Changes to a minibinder against a Chitinophagaceae LuxR-family regulator

The target is a two-component transcriptional regulator of the LuxR family from Chitinophagaceae, possibly a single domain of the protein.

Target sequence: MISTAIRILIGDDHPLVTEGLSTLLSERKHLVIAGKAATGKEVLELVKTVPANVLLLDVNLPDMSGIDICLQSKKLCPELYILGLSNFSERSIILNMLHNGASGYLLKSVSIQEMVNAIEVVASGGIYLSKDAQQLLTHQEVFGPNEKPILTAREKEVLELIIQGLTSPQVATRLHISPLTVESHRKSLMQKFKANNAAVLVRKATEWGFA

Starting binder sequence: SAEALEEFLERLFQEVMSASMRAAKREFKRYGSSAEERQRIWSEYFEAGLALYLELRRRIREEAARQ

A model of the two together, with the target as the first chain:
């Protein structure tokens, strides 16, 4: 059975990496290297002008972070699948890449067969994380009394209602306080849990045992 | 074995997350007319998939510990 070729863009500022990936990936007949870029600006231009299915994106480019490139690429081309590449893995980088629309994250040291497999998975609409990336993403922080966020009584009430899915106006109504007061508590909760949106807040609060 | 269990959990992670993100993409057609709304939907399905995986992992590890 012959499937449609997967067209790949590579964004990496190290010529040895881009040439090496191009050579090894091109050995597979179903993979086509459609373009290569060494800067974030060049990546975004390729995303706009070159038909492609998958972007292999170094998280560190000289002019832009891969996190920002990922966000902008998904705005320019929502159908483009993005695989982050890095020599190192950090939980915050992985989370930010995935929240900005990346479909996966790999160490550059993975085998070529694993990289081919990852490309195939994300081109089909799936998620692929290398083992190390999965472990960083799914590792829970060490729990202890002095590491758990300390909430005021009002913050606990607001958090419980957010976990139940109530919007800020609904929380304000339920607690008989102003919507501005609710937003102040939401900001405090976001800061205490180090969360950048409500979904992350709910997840972290659940992990710490608040509900 | 412990190694076989961990390999199974690694595959399960990718299967659960992939299913959740495919569901997010289906929702884009119904609700995701702007880049901001698509990102919101993507993020919500990502967190839901991760939460589901963590609960399944917990149950599987508990069951394996009984055996």
């Amino acid at each position: 059975m012959i499937s449609t070729a997967i067209r790949i863009l590579i964004g990496d500022d190290h010529p040895l990496v881009t040439e090496g990936l191009s050579t090894l990936l091109s050995e597979r007949k179903h993979l086509v290297i459609a373009g290569k870029a060494a800067t974030g600006k060049e990546v975004l231009e390729l995303v706009k002008t070159v038909p492609a299915n998958v972007l292999l994106l170094d998280v560190n480019l000289p002019d832009m972070s891969g996190i920002d490139i990922c966000l902008q690429s998904k705005k320019l081309c929502p159908e483009l699948y993005i695989l982050g590449l890095s020599n190192f893995s950090e939980r915050s980088i992985i989370l930010n890449m995935l929240h900005n629309g990346a479909s996966g994250y790999l160490l550059k040291s993975v085998s070529i067969q694993e990289m081919v497999n990852a490309i195939e998975v994300v081109a089909s609409g799936g998620i692929y994380l290398s083992k190390d990336a999965q472990q960083l993403l799914t590792h829970q922080e060490v729990f202890g009394p002095n590491e758990k966020p300390i909430l005021t009584a009002r913050e606990k009430e607001v958090l419980e209602l957010i976990i139940q899915g109530l919007t800020s106006p609904q929380v304000a109504t339920r607690l008989h306080i102003s919507p501005l007061t609710v937003e102040s508590h939401r900001k405090s909760l976001m800061q205490k849990f180090k969360a950048n949106n409500a979904a992350v807040l709910v997840r972290k609060a659940t992990e710490w045992g608040f509900a | 074995s412990a190694e076989a269990l961990e390999e199974f959990l690694e595959r399960l992670f990718q299967e659960v997350m992939s299913a959740s993100m495919r569901a997010a993409k289906r929702e884009f057609k119904r609700y995701g007319s702007s880049a901001e709304e698509r990102q919101r939907i993507w993020s919500e399905y990502f967190e839901a998939g991760l939460a589901l995986y963590l609960e399944l992992r917990r149950r599987i590890r508990e069951e394996a510990a009984r055996q």

All structures and binding effects described here are predicted by computation, and none has been measured.

1. The first mutant combines E10A, S18T and E47D, and it ranks better than the starting design. On the binder's first helix, Ala10 gives up a salt bridge with target Lys131, while Thr18 keeps serine's contact with target Gly126 and its hydrogen bond to the Ile127 backbone. On the second helix, the shorter Asp47 still hydrogen-bonds to target His99. That histidine gains contact with binder Trp42 but loses a hydrogen bond from binder Ser43. The gain cannot be assigned to any one change, and all three pass into the running best.

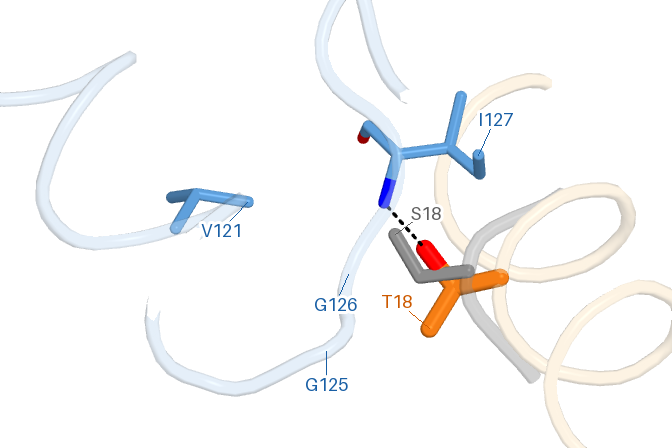
S18T beside target Gly126 and Ile127, with the old side chain in gray, the new one in orange and target residues in blue. These views use one predicted model apiece and draw its polar contacts as dashes; the text follows the consensus of the predictions, so the two can differ.

2. With A10E, L50T and Y53T together, predicted binding is greatly reduced. Glu10 rests against target Lys131 and Gln134, but on the second helix neither threonine keeps a stable contact. Binder Tyr53 had lain against target Thr138, and Leu50 had grazed it. Small, polar side chains probably cover this patch poorly, though the combination leaves the cause uncertain. The running best stands.

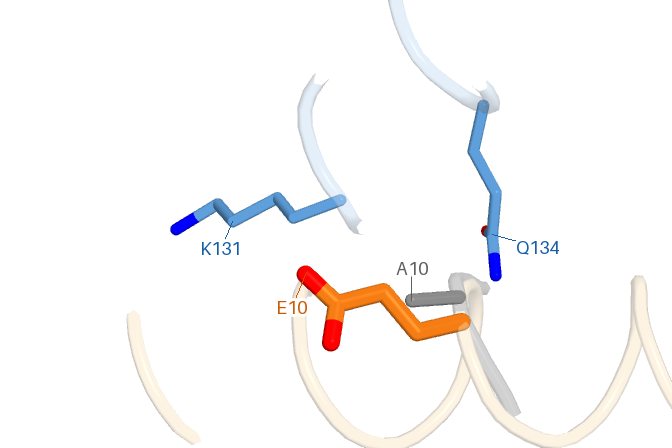
A10E with target Lys131 and Gln134.

3. M21A, on the binder's first helix, is predicted to be helpful. Alanine touches target Ile127 just as methionine does, so the contacts do not explain the gain. A methyl group may be all this site needs, and alanine favors a helix while having no flexible chain to immobilize. Ala21 joins the running best.

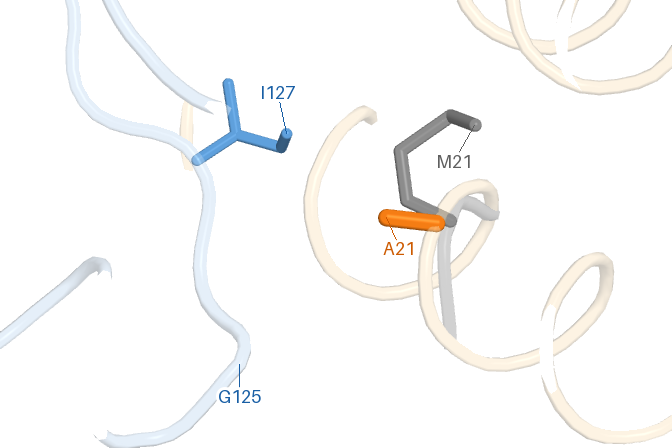
M21A near target Gly125 and Ile127.

4. A mutant carrying R38E, S43N and L54A on the second helix ranks far worse and is set aside. Glu38 loses arginine's contact with target Pro78, and Ala54 no longer reaches target Thr138. Asn43 stays against target His99 but lacks the backbone hydrogen bond that serine makes in the running best. The binder also shifts, separating its Phe13, Ala35 and Gln39 from target Leu137, Lys75 and Leu71, respectively. The losses span the helix and cannot be traced to a single change.

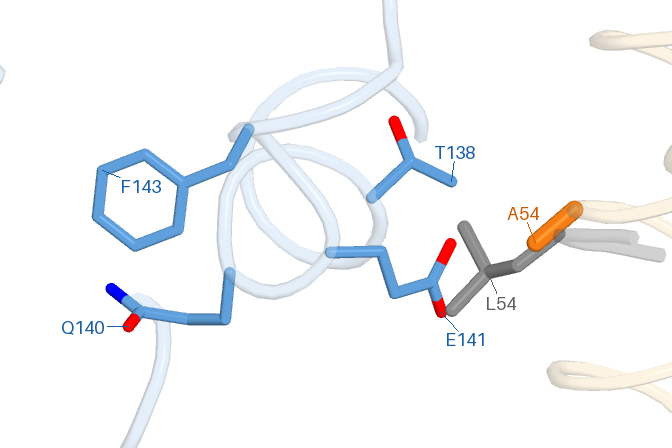
L54A with target Thr138, Gln140, Glu141 and Phe143.

5. W42R is predicted to be harmful. Midway along the binder's second helix, Trp42 hydrogen-bonds to the backbone of target Leu98 and lies against His99, Gly101 and Ile127. Of these, arginine keeps only Gly101, and it brings its positive charge up against target Lys74. Binder Leu50 also loses touch with target Leu137. Losing the broad indole ring and its hydrogen bond is the likely cost, perhaps compounded by repulsion. Tryptophan stays.

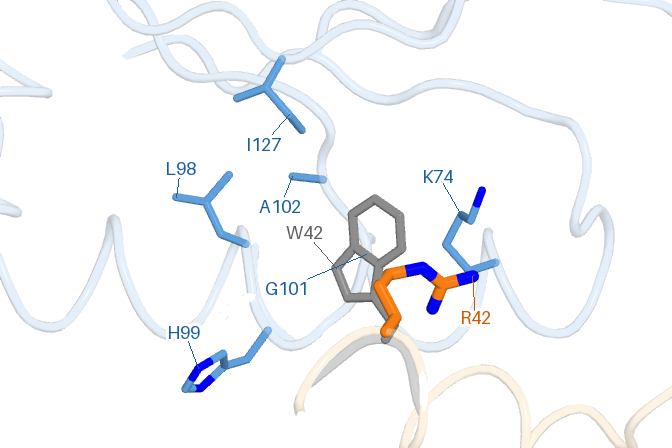
W42R among target Lys74, Leu98, His99, Gly101 and Ile127.

6. Predicted binding falls sharply with F13Y. Phe13, on the binder's first helix, nestles among target Leu129, Gln134, Leu137 and Thr138. The mutant yields no reliable bound structure, so its contacts cannot be read. Since tyrosine adds only a hydroxyl, a plausible inference is that this partly hydrophobic site lacks room or a partner for it. The running best keeps phenylalanine.

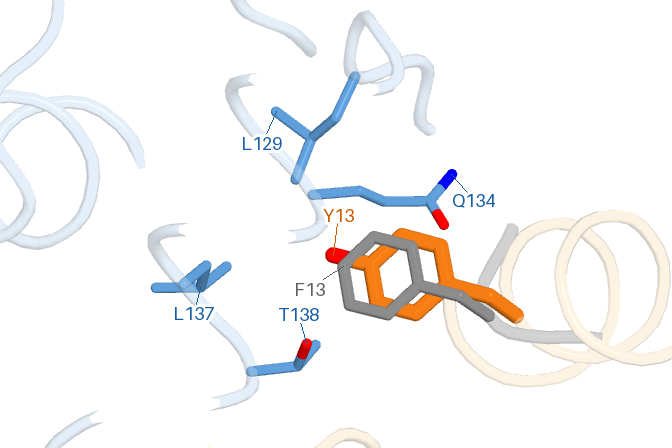
F13Y with target Leu129, Gln134, Leu137 and Thr138.

7. Combining Q14E, W42R and R57Q gives a mutant that ranks worse and is not kept. Binder Gln14 lies against target Tyr128 and hydrogen-bonds to the Leu129 backbone, whereas glutamate only skims the area. Gln57 loses arginine's hydrogen bonds to target Thr138. Arg42 again forfeits the bond to target Leu98 and sits near Lys74. Because W42R is unfavorable alone, it could account for the result, which says little about the other two changes.

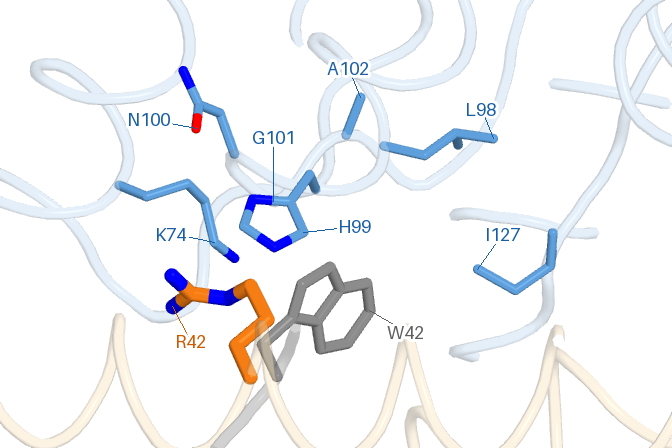
W42R near target Lys74, Leu98, Gly101 and Ile127.

8. F46H ranks far worse than the running best. Phe46, on the second helix, covers target Leu95, Leu98 and His99, while histidine makes only glancing contact with Leu98 and Ile127. Farther away, binder Arg22 loses a hydrogen bond to the backbone of target Ser124. A polar imidazole is probably a poor match for a leucine-lined surface, where it would shed water with little in return. The change is dropped.

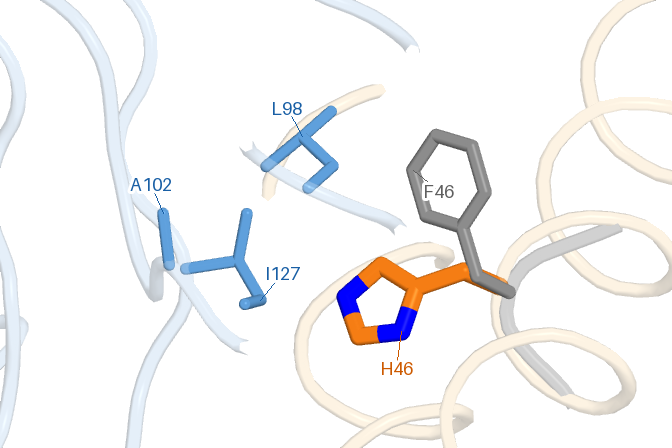
F46H with target Leu98, Ala102 and Ile127, the old binder overlaid on the new pose.

9. With W42Y, predicted binding is reduced. Tyrosine keeps the contact with target Gly101 but loses His99, Ile127 and the hydrogen bond to the Leu98 backbone. These losses mirror those of arginine without any added charge, which suggests that the size of the indole and the placement of its NH are what matter. Trp42 remains in the binder.

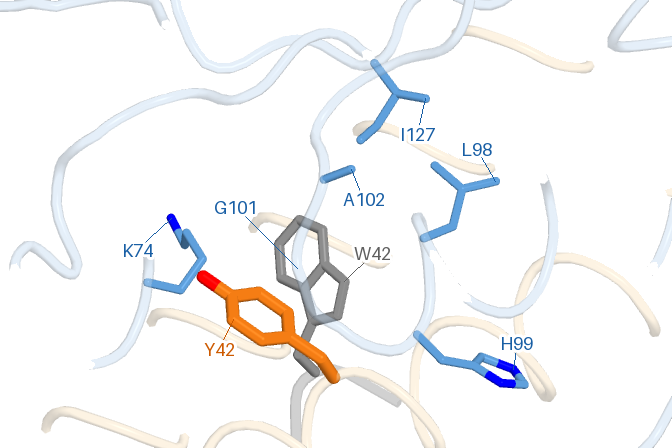
W42Y among target Leu98, His99, Gly101 and Ile127.

10. Tested alone, A10E leaves predicted binding essentially unchanged. Binder Ala10 only brushes target Gln134, and glutamate restores the salt bridge with Lys131. Such pairs often yield little when water competes for both charges. The result also points to L50T, Y53T or both as the source of the loss in mutant 2. The running best retains alanine.

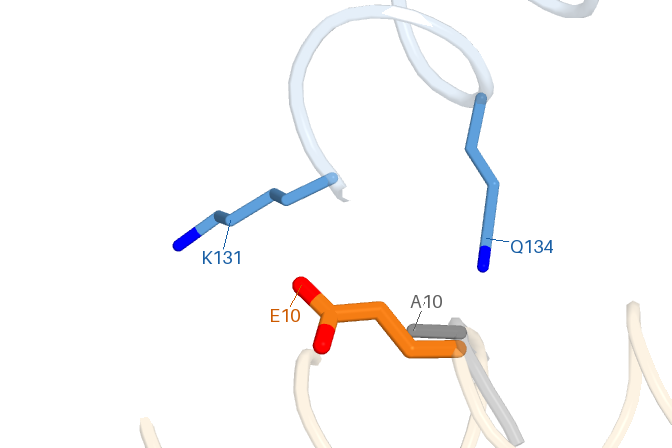
A10E beside target Lys131 and Gln134.

11. F46I improves predicted binding. Isoleucine stays against target His99 but lacks phenylalanine's contacts with Leu95 and Leu98, so the contacts do not account for the improvement. Taken with F46H, the result suggests that this position favors a nonpolar side chain and does not need a ring. Ile46 is carried forward in the running best.

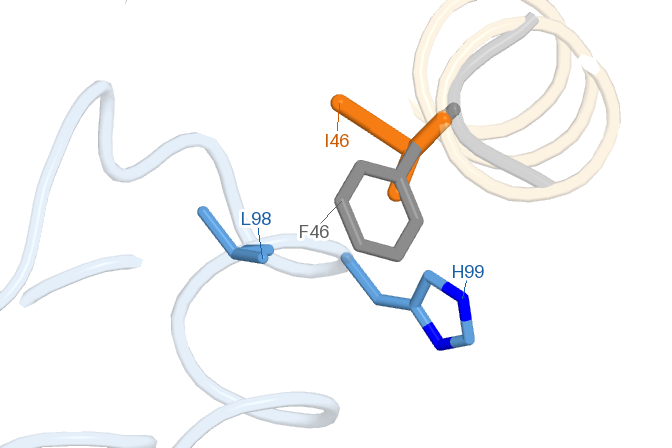
F46I with target Leu98 and His99, the old binder overlaid on the new pose.

12. R57Q on its own is predicted to be harmless. Toward the end of the binder's second helix, Arg57 hydrogen-bonds to the backbone and side chain of target Thr138 and forms a salt bridge with Glu141. Glutamine keeps only a faint contact with Thr138. These polar links at the edge of the interface apparently add little net benefit. With nothing gained, arginine stays.

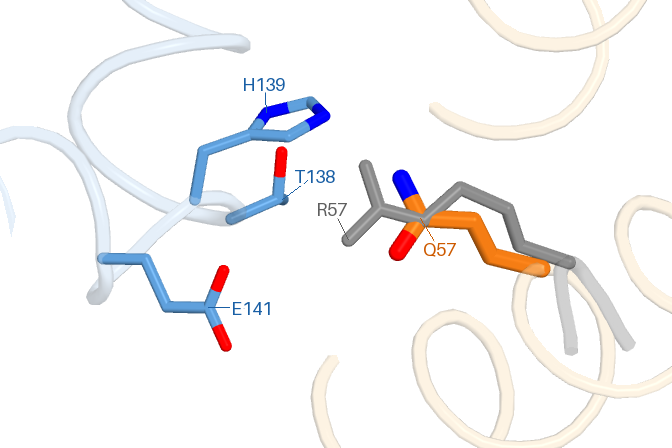
R57Q with target Thr138, His139 and Glu141.

13. The mutant with Q14L, L54M and R57Q ranks about level with the running best, which stands. Leu14 still lies against target Tyr128, although its side chain cannot hydrogen-bond to the Leu129 backbone. Met54 keeps leucine's contact with target Thr138 but not Glu141, and Gln57 makes no lasting contact. Barring effects that cancel, preserving the packing at binder positions 14 and 54 seems to be enough.

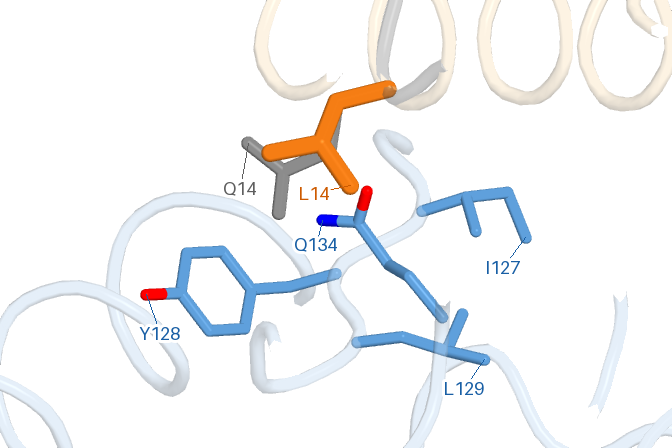
Q14L near target Ile127, Tyr128, Leu129 and Gln134.

14. Together, M17Y, W42M and D47Y are predicted to be very harmful, and no dependable complex emerges. In the running best, binder Met17 and Trp42 both touch target Ile127 from their separate helices, and Asp47 hydrogen-bonds to target His99. Removing the indole is a likely contributor, given the other changes at position 42, but either bulky tyrosine could also crowd the interface. None of the three is kept.

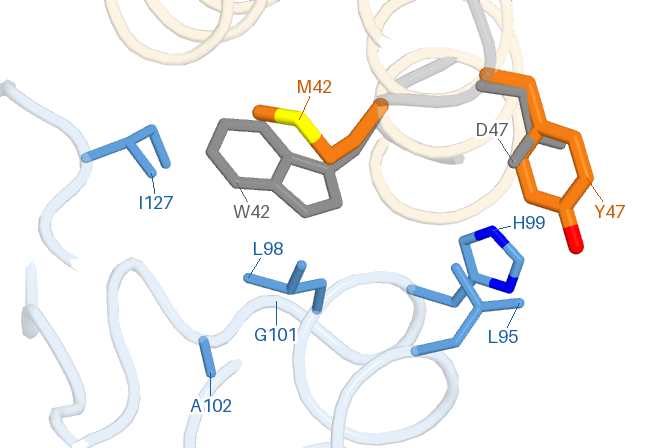
W42M and D47Y near target Leu98, His99, Gly101 and Ile127, the mutant overlaid on the earlier design's pose.

15. A35P makes little difference to predicted binding. Proline touches target Lys75 as alanine does. Although proline disrupts the middle of a helix, position 35 lies at the beginning of the binder's second helix, where the missing backbone NH is usually tolerated. The running best keeps Ala35.

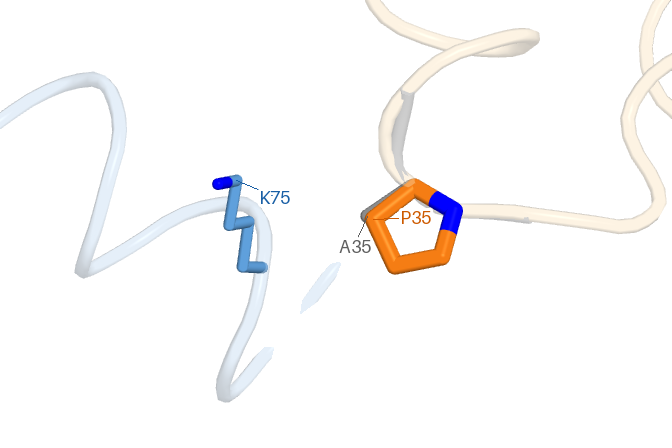
A35P beside target Lys75, the old binder overlaid on the new pose.

16. L50F ranks worse and is not adopted. Phenylalanine keeps leucine's contact with target Leu137 and also reaches Thr138, but binder Ser43 no longer packs against target His99. The larger ring may nudge the second helix out of its preferred seat, so that a local gain costs contact two turns away.

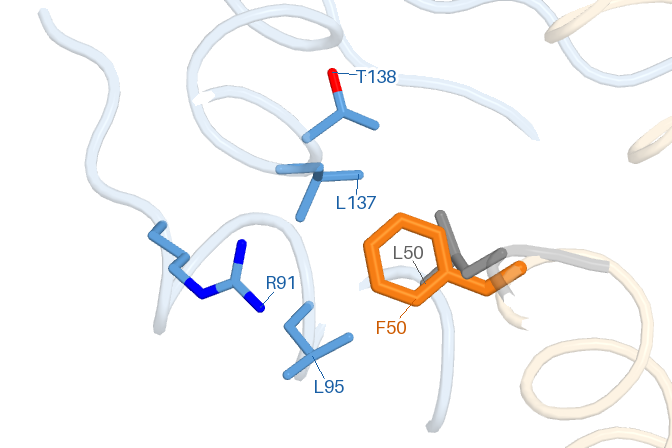
L50F among target Arg91, Leu95, Leu137 and Thr138.

The best design overall is mutant 11, which carries E10A, S18T, M21A, F46I and E47D. It ranks far better than the starting design, and its interface is predicted with confidence.

Final binder sequence: SAEALEEFLARLFQEVMTASARAAKREFKRYGSSAEERQRIWSEYIDAGLALYLELRRRIREEAARQ

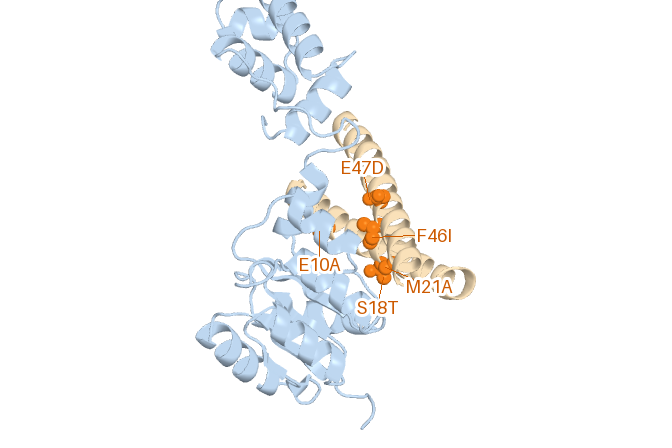
The final complex, with the target in pale blue, the binder in pale orange and side chains that differ from the start as orange spheres.

For this target, the predictions favor a binder with two aromatic anchors: Phe13 among target Leu129, Gln134, Leu137 and Thr138, and Trp42 spanning target His99, Gly101 and Ile127 while bonding to the Leu98 backbone. Around them, modest nonpolar side chains do well, with alanine at binder position 21, isoleucine at 46 and leucine at 50. Binder Thr18, bonded to the target's Ile127 backbone, Asp47, bonded to its His99, and Tyr53 and Leu54, against its Thr138, belong to the favored design, though none is tested alone. Binder positions 10, 35 and 57 tolerate the changes tried, as 14 and 54 appear to when their packing is preserved, and the salt bridges from 10 and 57 bring little predicted benefit. The predictions argue against a hydroxyl on Phe13, replacing Trp42, a polar ring at 46, extra bulk at 50, and shrinking 50 and 53 together.